The starting design was a 63-residue minibinder with three helices, set against a thioredoxin family protein from Bacillota. All structures here were computed, so every effect on binding is a prediction rather than a measurement.

Target sequence: MKPVLRFFMLPTCPHCKNALRYMDELRAESPQYADVSITTINETLQPDIAKQYSYYLVPAFFLDDNKLHEGVPSKDLIRGVFDQYLAAEGKH

Starting design: MSVEEVIEKIDEMFGYVSEEMREEILELEDLSEEEMIEELYEIFREIGAPSEEEFREFIEALQ

Co-folded model of the target and the binder:
Amino acid sequence: MKPVLRFFMLPTCPHCKNALRYMDELRAESPQYADVSITTINETLQPDIAKQYSYYLVPAFFLDDNKLHEGVPSKDLIRGVFDQYLAAEGKH
Amino acid sequence: MSVEEVIEKIDEMFGYVSEEMREEILELEDLSEEEMIEELYEIFREIGAPSEEEFREFIEALQ
């Protein structure tokens, strides 16, 4: 079964904008990241989905049910998120 | 310290407050400062992010 990487955000969140920028940079820099698929969950638009996950801060990243991060992101942190997704995907 | 100031400082230092966390923090409005600090400490332990030193800096920034 293919793992799902979820990104939880709010439209007004400046940290979420930074996370999106870091993802774009990583995809542009490295071929292995170019096709990393992320399911984006906007808390305002999809509260029913957001309620199924336990986090207090956005941006938050989950690999299936496993929380990888919540709160202020860094590019290195998001690279680690991408690497964990790819490792899980490679086992399938 | 007011709940609005608390939320603003969290947004700045640790990450943007989700709707759930916002609701929990707003419930603290009528507590004494000491009681509010204790409740915030418990909330912060649940997110696993701040060290005790980071929590202390956060509280000092509010005072």
């Amino acid at each position: 079964m293919k793992p799902v990487l979820r990104f939880f955000m709010l439209p007004t969140c400046p940290h979420c904008k930074n996370a999106l920028r870091y993802m774009d940079e990583l995809r542009a820099e490295s071929p292995q990241y170019a096709d990393v698929s992320i399911t984006t969950i906007n808390e305002t638009l999809q509260p029913d989905i957001a309620k199924q996950y336990s986090y207090y801060l956005v941006p938050a990243f989950f690999l299936d049910d496993n929380k990888l991060h919540e709160g202020v992101p860094s590019k290195d942190l998001i690279r680690g998120v991408f690497d964990q997704y790819l490792a899980a995907e490679g086992k399938h | 310290m007011s709940v609005e100031e608390v939320i603003e400082k969290i947004d700045e230092m640790f990450g943007y407050v989700s709707e759930e966390m916002r609701e929990e923090i707003l419930e603290l409005e009528d507590l004494s400062e000491e009681e509010m600090i204790e409740e915030l400490y418990e909330i912060f332990r649940e997110i696993g992010a701040p060290s005790e030193e980071e929590f202390r800096e956060f509280i000092e920034a509010l005072q």

The loop after the binder's first helix lay along the target's loops. There, binder Tyr16 rested against target Leu10, Thr12, Cys13, Pro14 and Val58, hydrogen-bonded to Thr12, and paired backbone to backbone with Val58. Binder Ser18 touched target Tyr55 and bonded to the backbone of Tyr56. That same Tyr56 was surrounded by the binder's Glu20, Met21 and Glu24 from helix 2 and Ile43, Glu46 and Ile47 from helix 3. Helix 1 added backbone hydrogen bonds, from Asp11 to target His15 and from Phe14 to target Val72. This design served as the current lead until another improved on it.

The first design carried Ile43Val in helix 3, a swap predicted to be harmless. Isoleucine had rested against target Tyr56, whereas valine, one carbon smaller, only grazed it. The lost contact apparently mattered little, but with nothing gained the current lead was kept.

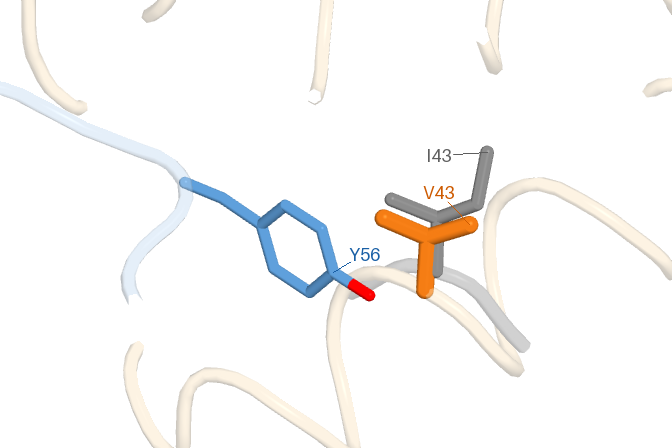
Ile43Val is shown beside target Tyr56, with the old side chain in gray, the new one in orange and the target in blue. The close-ups each come from a single predicted structure, whose polar contacts are dashed; the description keeps to bonds found in a majority of the models.

Glu46Lys, in the same helix, was expected to leave affinity about the same and was not adopted. Lysine gave up the glutamate's hydrogen bond and most of its contact with target Tyr56, suggesting that neither was essential.

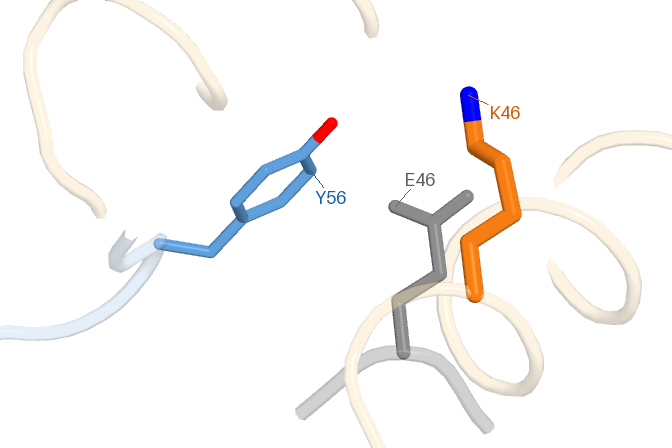
Glu46Lys is shown with target Tyr56.

In the binder's loop, Ser18Arg was predicted to be harmful. Arginine preserved the backbone pairing with target Tyr56 and reached the backbones of target Ala50, Tyr53 and Tyr55. However, the serine's additional bond to the Tyr56 backbone disappeared, and binder Tyr16 no longer lay against target Thr12. The new bonds may not have compensated for a less well seated loop.

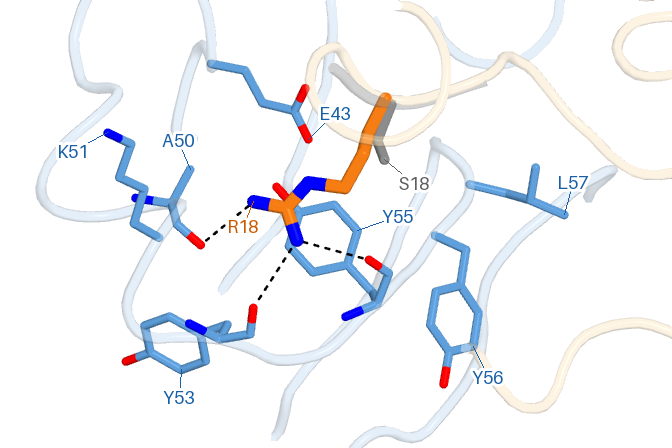
Ser18Arg is shown among target residues including Ala50, Tyr53, Tyr55 and Tyr56.

Ile10Tyr, in helix 1, was expected to reduce affinity greatly. The isoleucine had only brushed target Leu57, yet with tyrosine the binder could not be placed reliably on the target. So slight a contact did not explain the loss; perhaps the isoleucine supported the binder's own fold.

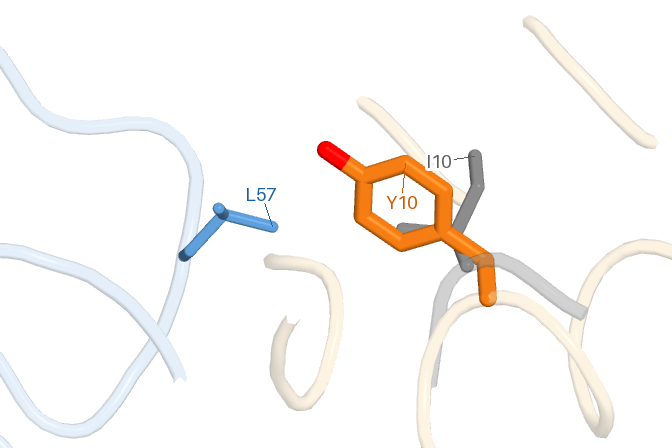
Ile10Tyr is shown near target Leu57.

The combination Phe14Trp/Val17Phe/Glu20Phe/Glu24Leu was predicted to be very harmful. In the current lead, Phe14 bonded to the backbone of target Val72, loop residue Val17 lightly touched target Leu10, Tyr56 and Leu57, and both glutamates met Tyr56. The more hydrophobic variant had no dependable binding position, and no single swap could be blamed.

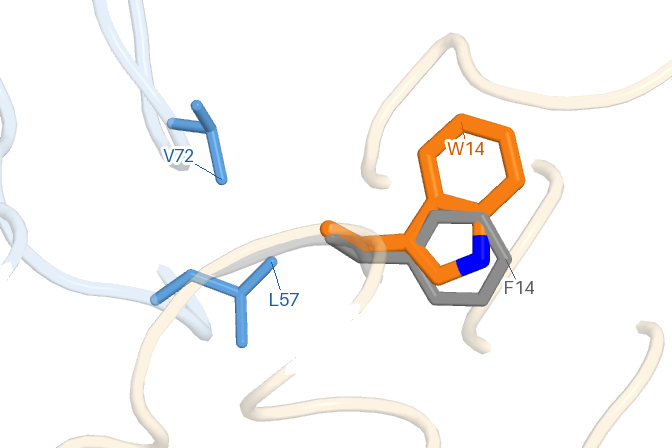
Phe14Trp, from the combined design, is shown with target Leu57 and Val72.

No real change in affinity was expected from Met13Arg in helix 1. Both side chains made only glancing contact with target Val72, which probably explained why a charge was tolerated. The starting design remained the current lead.

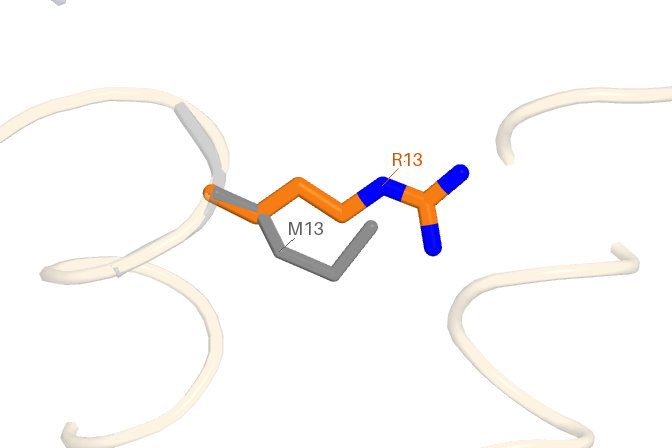
Met13Arg is shown with no target residue close enough to be drawn.

Glu20Lys, in helix 2, was expected to enhance affinity, and this design became the current lead. Lysine lay against target Tyr56 just as glutamate had, so the contacts did not account for the gain. A positive charge or a longer aliphatic stem may have suited the aromatic ring better.

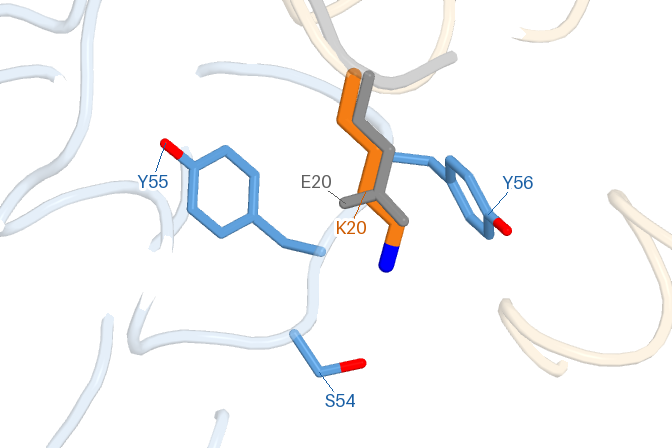
Glu20Lys is shown with target Ser54, Tyr55 and Tyr56.

Added to that design, Ile43Met was predicted to be helpful, and it joined Lys20 in the current lead. Both the old and new residues contacted target Tyr56. Methionine is flexible and unbranched, and it may have fitted the ring more closely than either isoleucine or valine could.

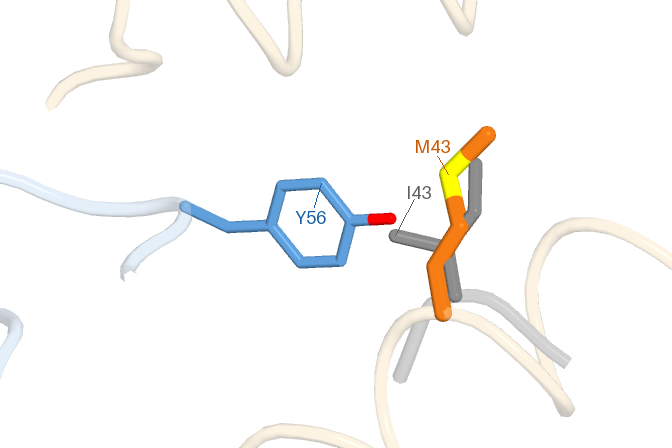
Ile43Met is shown beside target Tyr56.

Ile47Gly, in helix 3, was expected to reduce affinity. In the current lead, the isoleucine pressed against target Tyr56, Leu57 and Glu70. Glycine, having no side chain, only skimmed target Tyr56, Lys67 and Glu70, and binder Glu46 also lost its packing against Tyr56. The smaller buried surface was a likely cause.

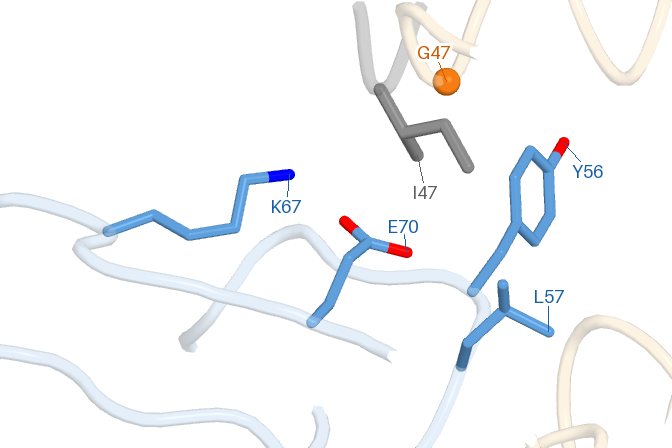
Ile47Gly is shown with target Tyr56, Leu57, Lys67 and Glu70.

The charge reversal Glu24Lys, in helix 2, was predicted to be harmful. Lysine still touched target Tyr56 but lacked the glutamate's hydrogen bond to it. Binder Lys20 gained contact with target Tyr55 and bonds to the backbones of target Ala50 and Tyr53, evidently without making up the difference. A carboxylate is a good acceptor for a tyrosine hydroxyl, and this position seemed to benefit from one.

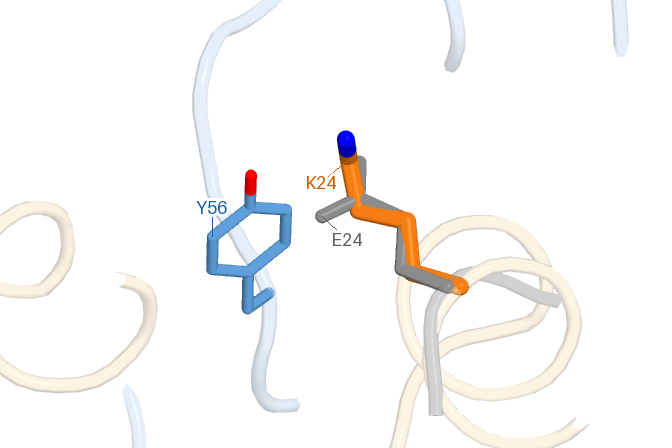
Glu24Lys is shown next to target Tyr56.

With Ser18Ile, a large reduction in affinity was expected. Isoleucine kept the backbone pairing with target Tyr56 and added contact with target Glu43 and Val58, but lost the serine's extra bond to Tyr56. Binder Tyr16 also lost its bond and packing with target Thr12, and binder Glu19 lost its backbone bond to target Glu43. As with arginine, a larger residue here appeared to unsettle its neighbors.

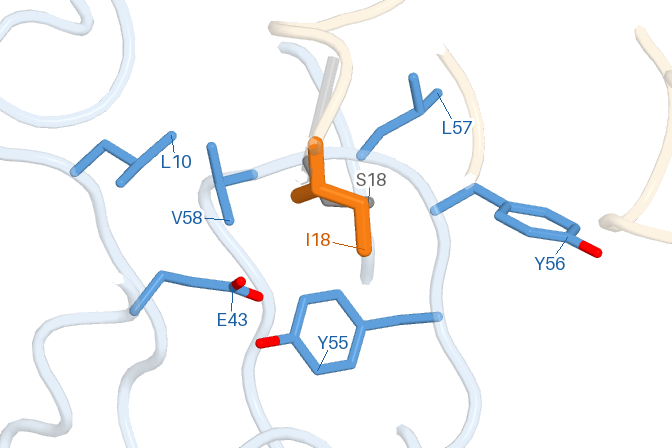
Ser18Ile is shown among target residues including Glu43, Tyr55, Tyr56 and Val58.

Tyr16Arg, in the same loop, was predicted to be severely harmful. Arginine retained contact with target Cys13 and Val58, including the backbone pairing, but lost target Leu10, Thr12 and Pro14. A narrow, charged side chain probably could not replace a broad ring that covered this largely nonpolar patch while bonding to Thr12.

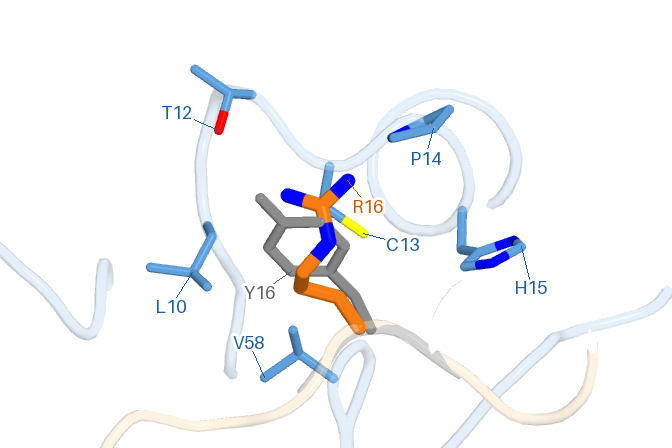
Tyr16Arg is shown with target Leu10, Thr12, Cys13, Pro14, His15 and Val58.

The next design, Glu46Phe, was predicted to be harmless but offered no gain, so the current lead stood. Phenylalanine leaned on target Tyr56 without the glutamate's hydrogen bond. Together with the lysine result, this suggested that the bond from binder position 46 was more dispensable than the one from position 24.

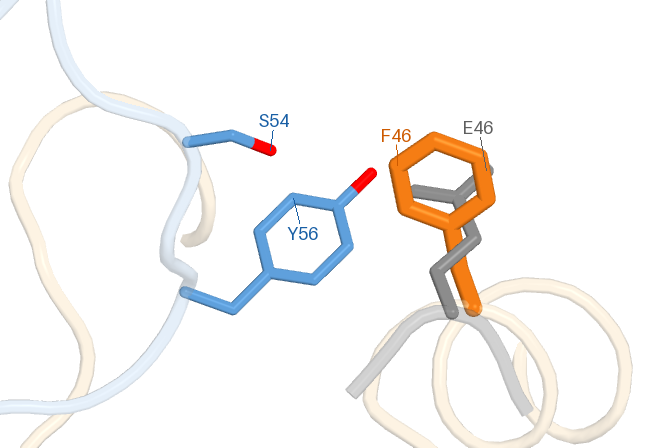
Glu46Phe is shown with target Ser54 and Tyr56.

Ile10Lys was expected to reduce affinity sharply. A residue that scarcely reached target Leu57 had been replaced, and once more no trustworthy arrangement of the complex emerged. Since both a bulky ring and a charged chain fared badly, binder position 10 may have needed an aliphatic residue for internal packing.

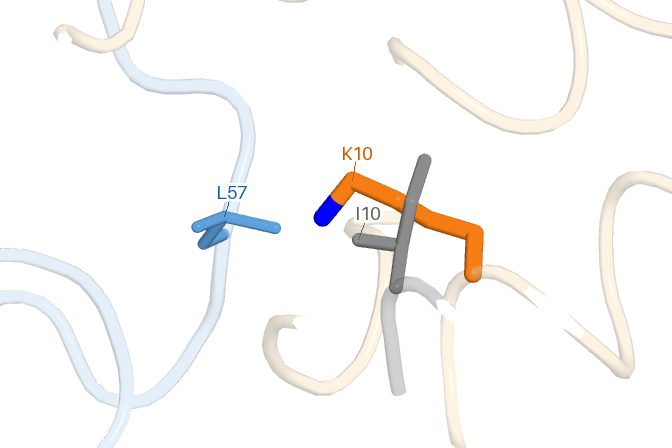
Ile10Lys is shown near target Leu57.

In helix 3, Met43Glu was predicted to be harmful. Methionine had lain against target Tyr56, whereas glutamate made no lasting contact with the target, and binder Glu24 lost its bond and packing with that tyrosine too. Valine, isoleucine and methionine had all been accommodated, so a nonpolar residue here probably helped to organize the pocket around the ring.

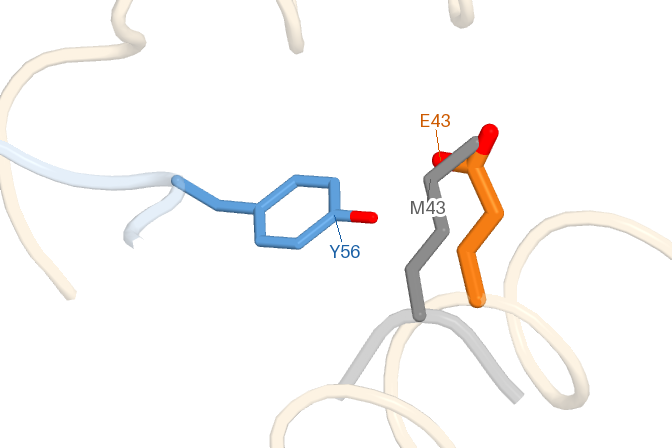
Met43Glu is shown beside target Tyr56.

Met21Ile, in helix 2, was expected to reduce affinity greatly. Methionine had reached both Tyr56 and Leu57 of the target, but isoleucine met only Tyr56. Binder Ser18 and Glu24 each lost a hydrogen bond to that tyrosine, and binder Lys20 no longer rested on it. New contacts formed from Ser18 to target Glu43 and from binder Glu19 to target Leu10 and Thr44. The pattern suggested that a side chain branched close to the backbone had shifted the interface, although it was still hydrophobic.

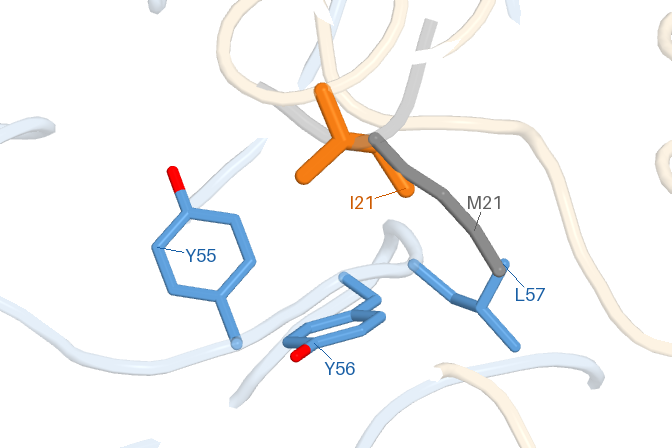
Met21Ile is shown with target Tyr55, Tyr56 and Leu57.

Reduced affinity was expected for Phe14Gln in helix 1. The backbone bond to target Val72 survived, so the contacts left the result unexplained. The aromatic ring may have helped to hold the helix and adjoining loop in shape.

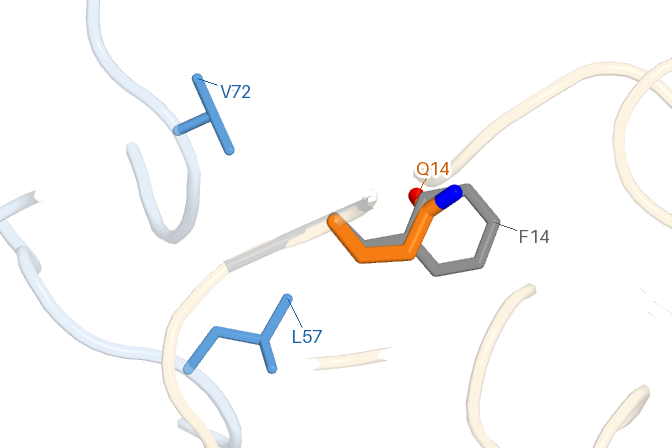
Phe14Gln is shown with target Leu57 and Val72.

The combination Asp11Asn/Glu19Arg/Glu23Arg/Ile47Gly was predicted to be helpful and became the current lead. In helix 2, Arg19 kept the backbone bond to target Glu43, added a bond to that residue's backbone, and settled against target Leu10 and Glu43. Binder Asn11 preserved the backbone bond to target His15, while binder position 23 had no persistent target contact before or after. Gly47 again gave up the isoleucine's packing, and binder Glu46 again lost its packing against target Tyr56.

Placing arginine rather than glutamate beside an acidic target residue was a plausible source of the gain, but no design tested it alone, and the binder's overall charge had changed as well. Gly47 was carried forward with the group even though it had been predicted to be harmful by itself.

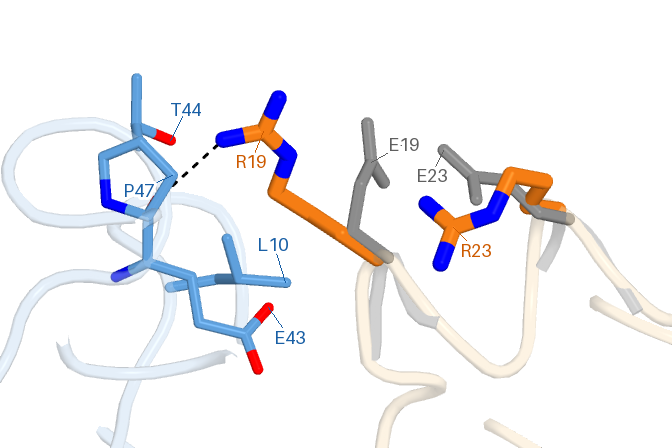
Glu19Arg and Glu23Arg are shown with target Leu10, Glu43, Thr44 and Pro47.

Gly15Leu/Tyr16Ile/Ser18Ile/Glu46Arg was expected to reduce affinity drastically. In the current lead, loop residue Gly15 lightly touched target His15, Leu57, Val58, Gly71 and Val72. Binder Tyr16 and Ser18 paired with the target's backbone, and binder Glu46 bonded to target Tyr56. After the swaps, the binder's placement was too uncertain to interpret. Earlier designs made the changes at positions 16 and 18 likely contributors, although their shares could not be separated.

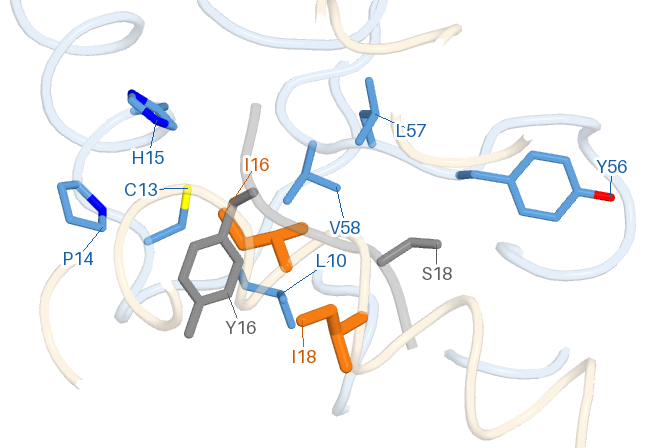
Tyr16Ile and Ser18Ile are shown among target residues including Leu10, Cys13, Pro14, Tyr56 and Val58.

The best design overall therefore carried Asp11Asn/Glu19Arg/Glu20Lys/Glu23Arg/Ile43Met/Ile47Gly. Together these swaps were expected to enhance affinity greatly over the start, and the interface was modeled with confidence.

Final design: MSVEEVIEKINEMFGYVSRKMRREILELEDLSEEEMIEELYEMFREGGAPSEEEFREFIEALQ

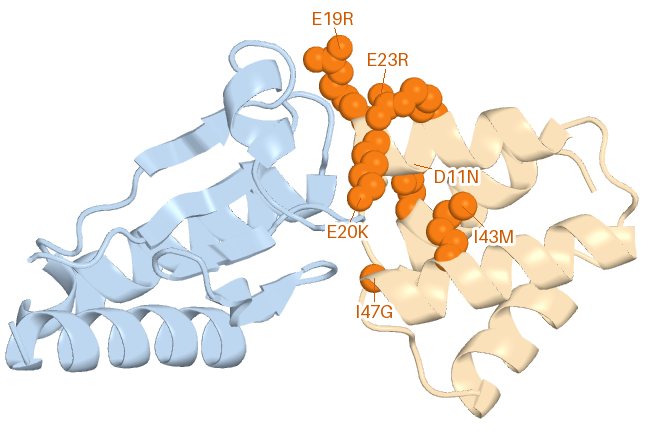
The whole final complex is shown with the target in pale blue, the binder in pale orange and the side chains that differ from the start as orange spheres.

For this target, the predictions favored a binder loop that paired with the backbones of target Tyr56 and Val58. That loop did best with tyrosine at position 16, covering target Leu10, Thr12, Cys13 and Pro14, and with a small, hydrogen-bonding serine at 18. Around target Tyr56, they favored flexible methionines at binder positions 21 and 43, lysine at 20 and glutamate at 24. Arginine at 19, beside target Glu43, was favored as part of a group, while binder positions 13 and 46 tolerated the single swaps tried.

The predictions argued against large residues at binder position 18, arginine at 16, isoleucine at 21, lysine at 24, an acid at 43, and removing the side chain at 47 with no other change. They also favored keeping binder Ile10 and Phe14, hydrophobic residues that may have supported the binding surface from within.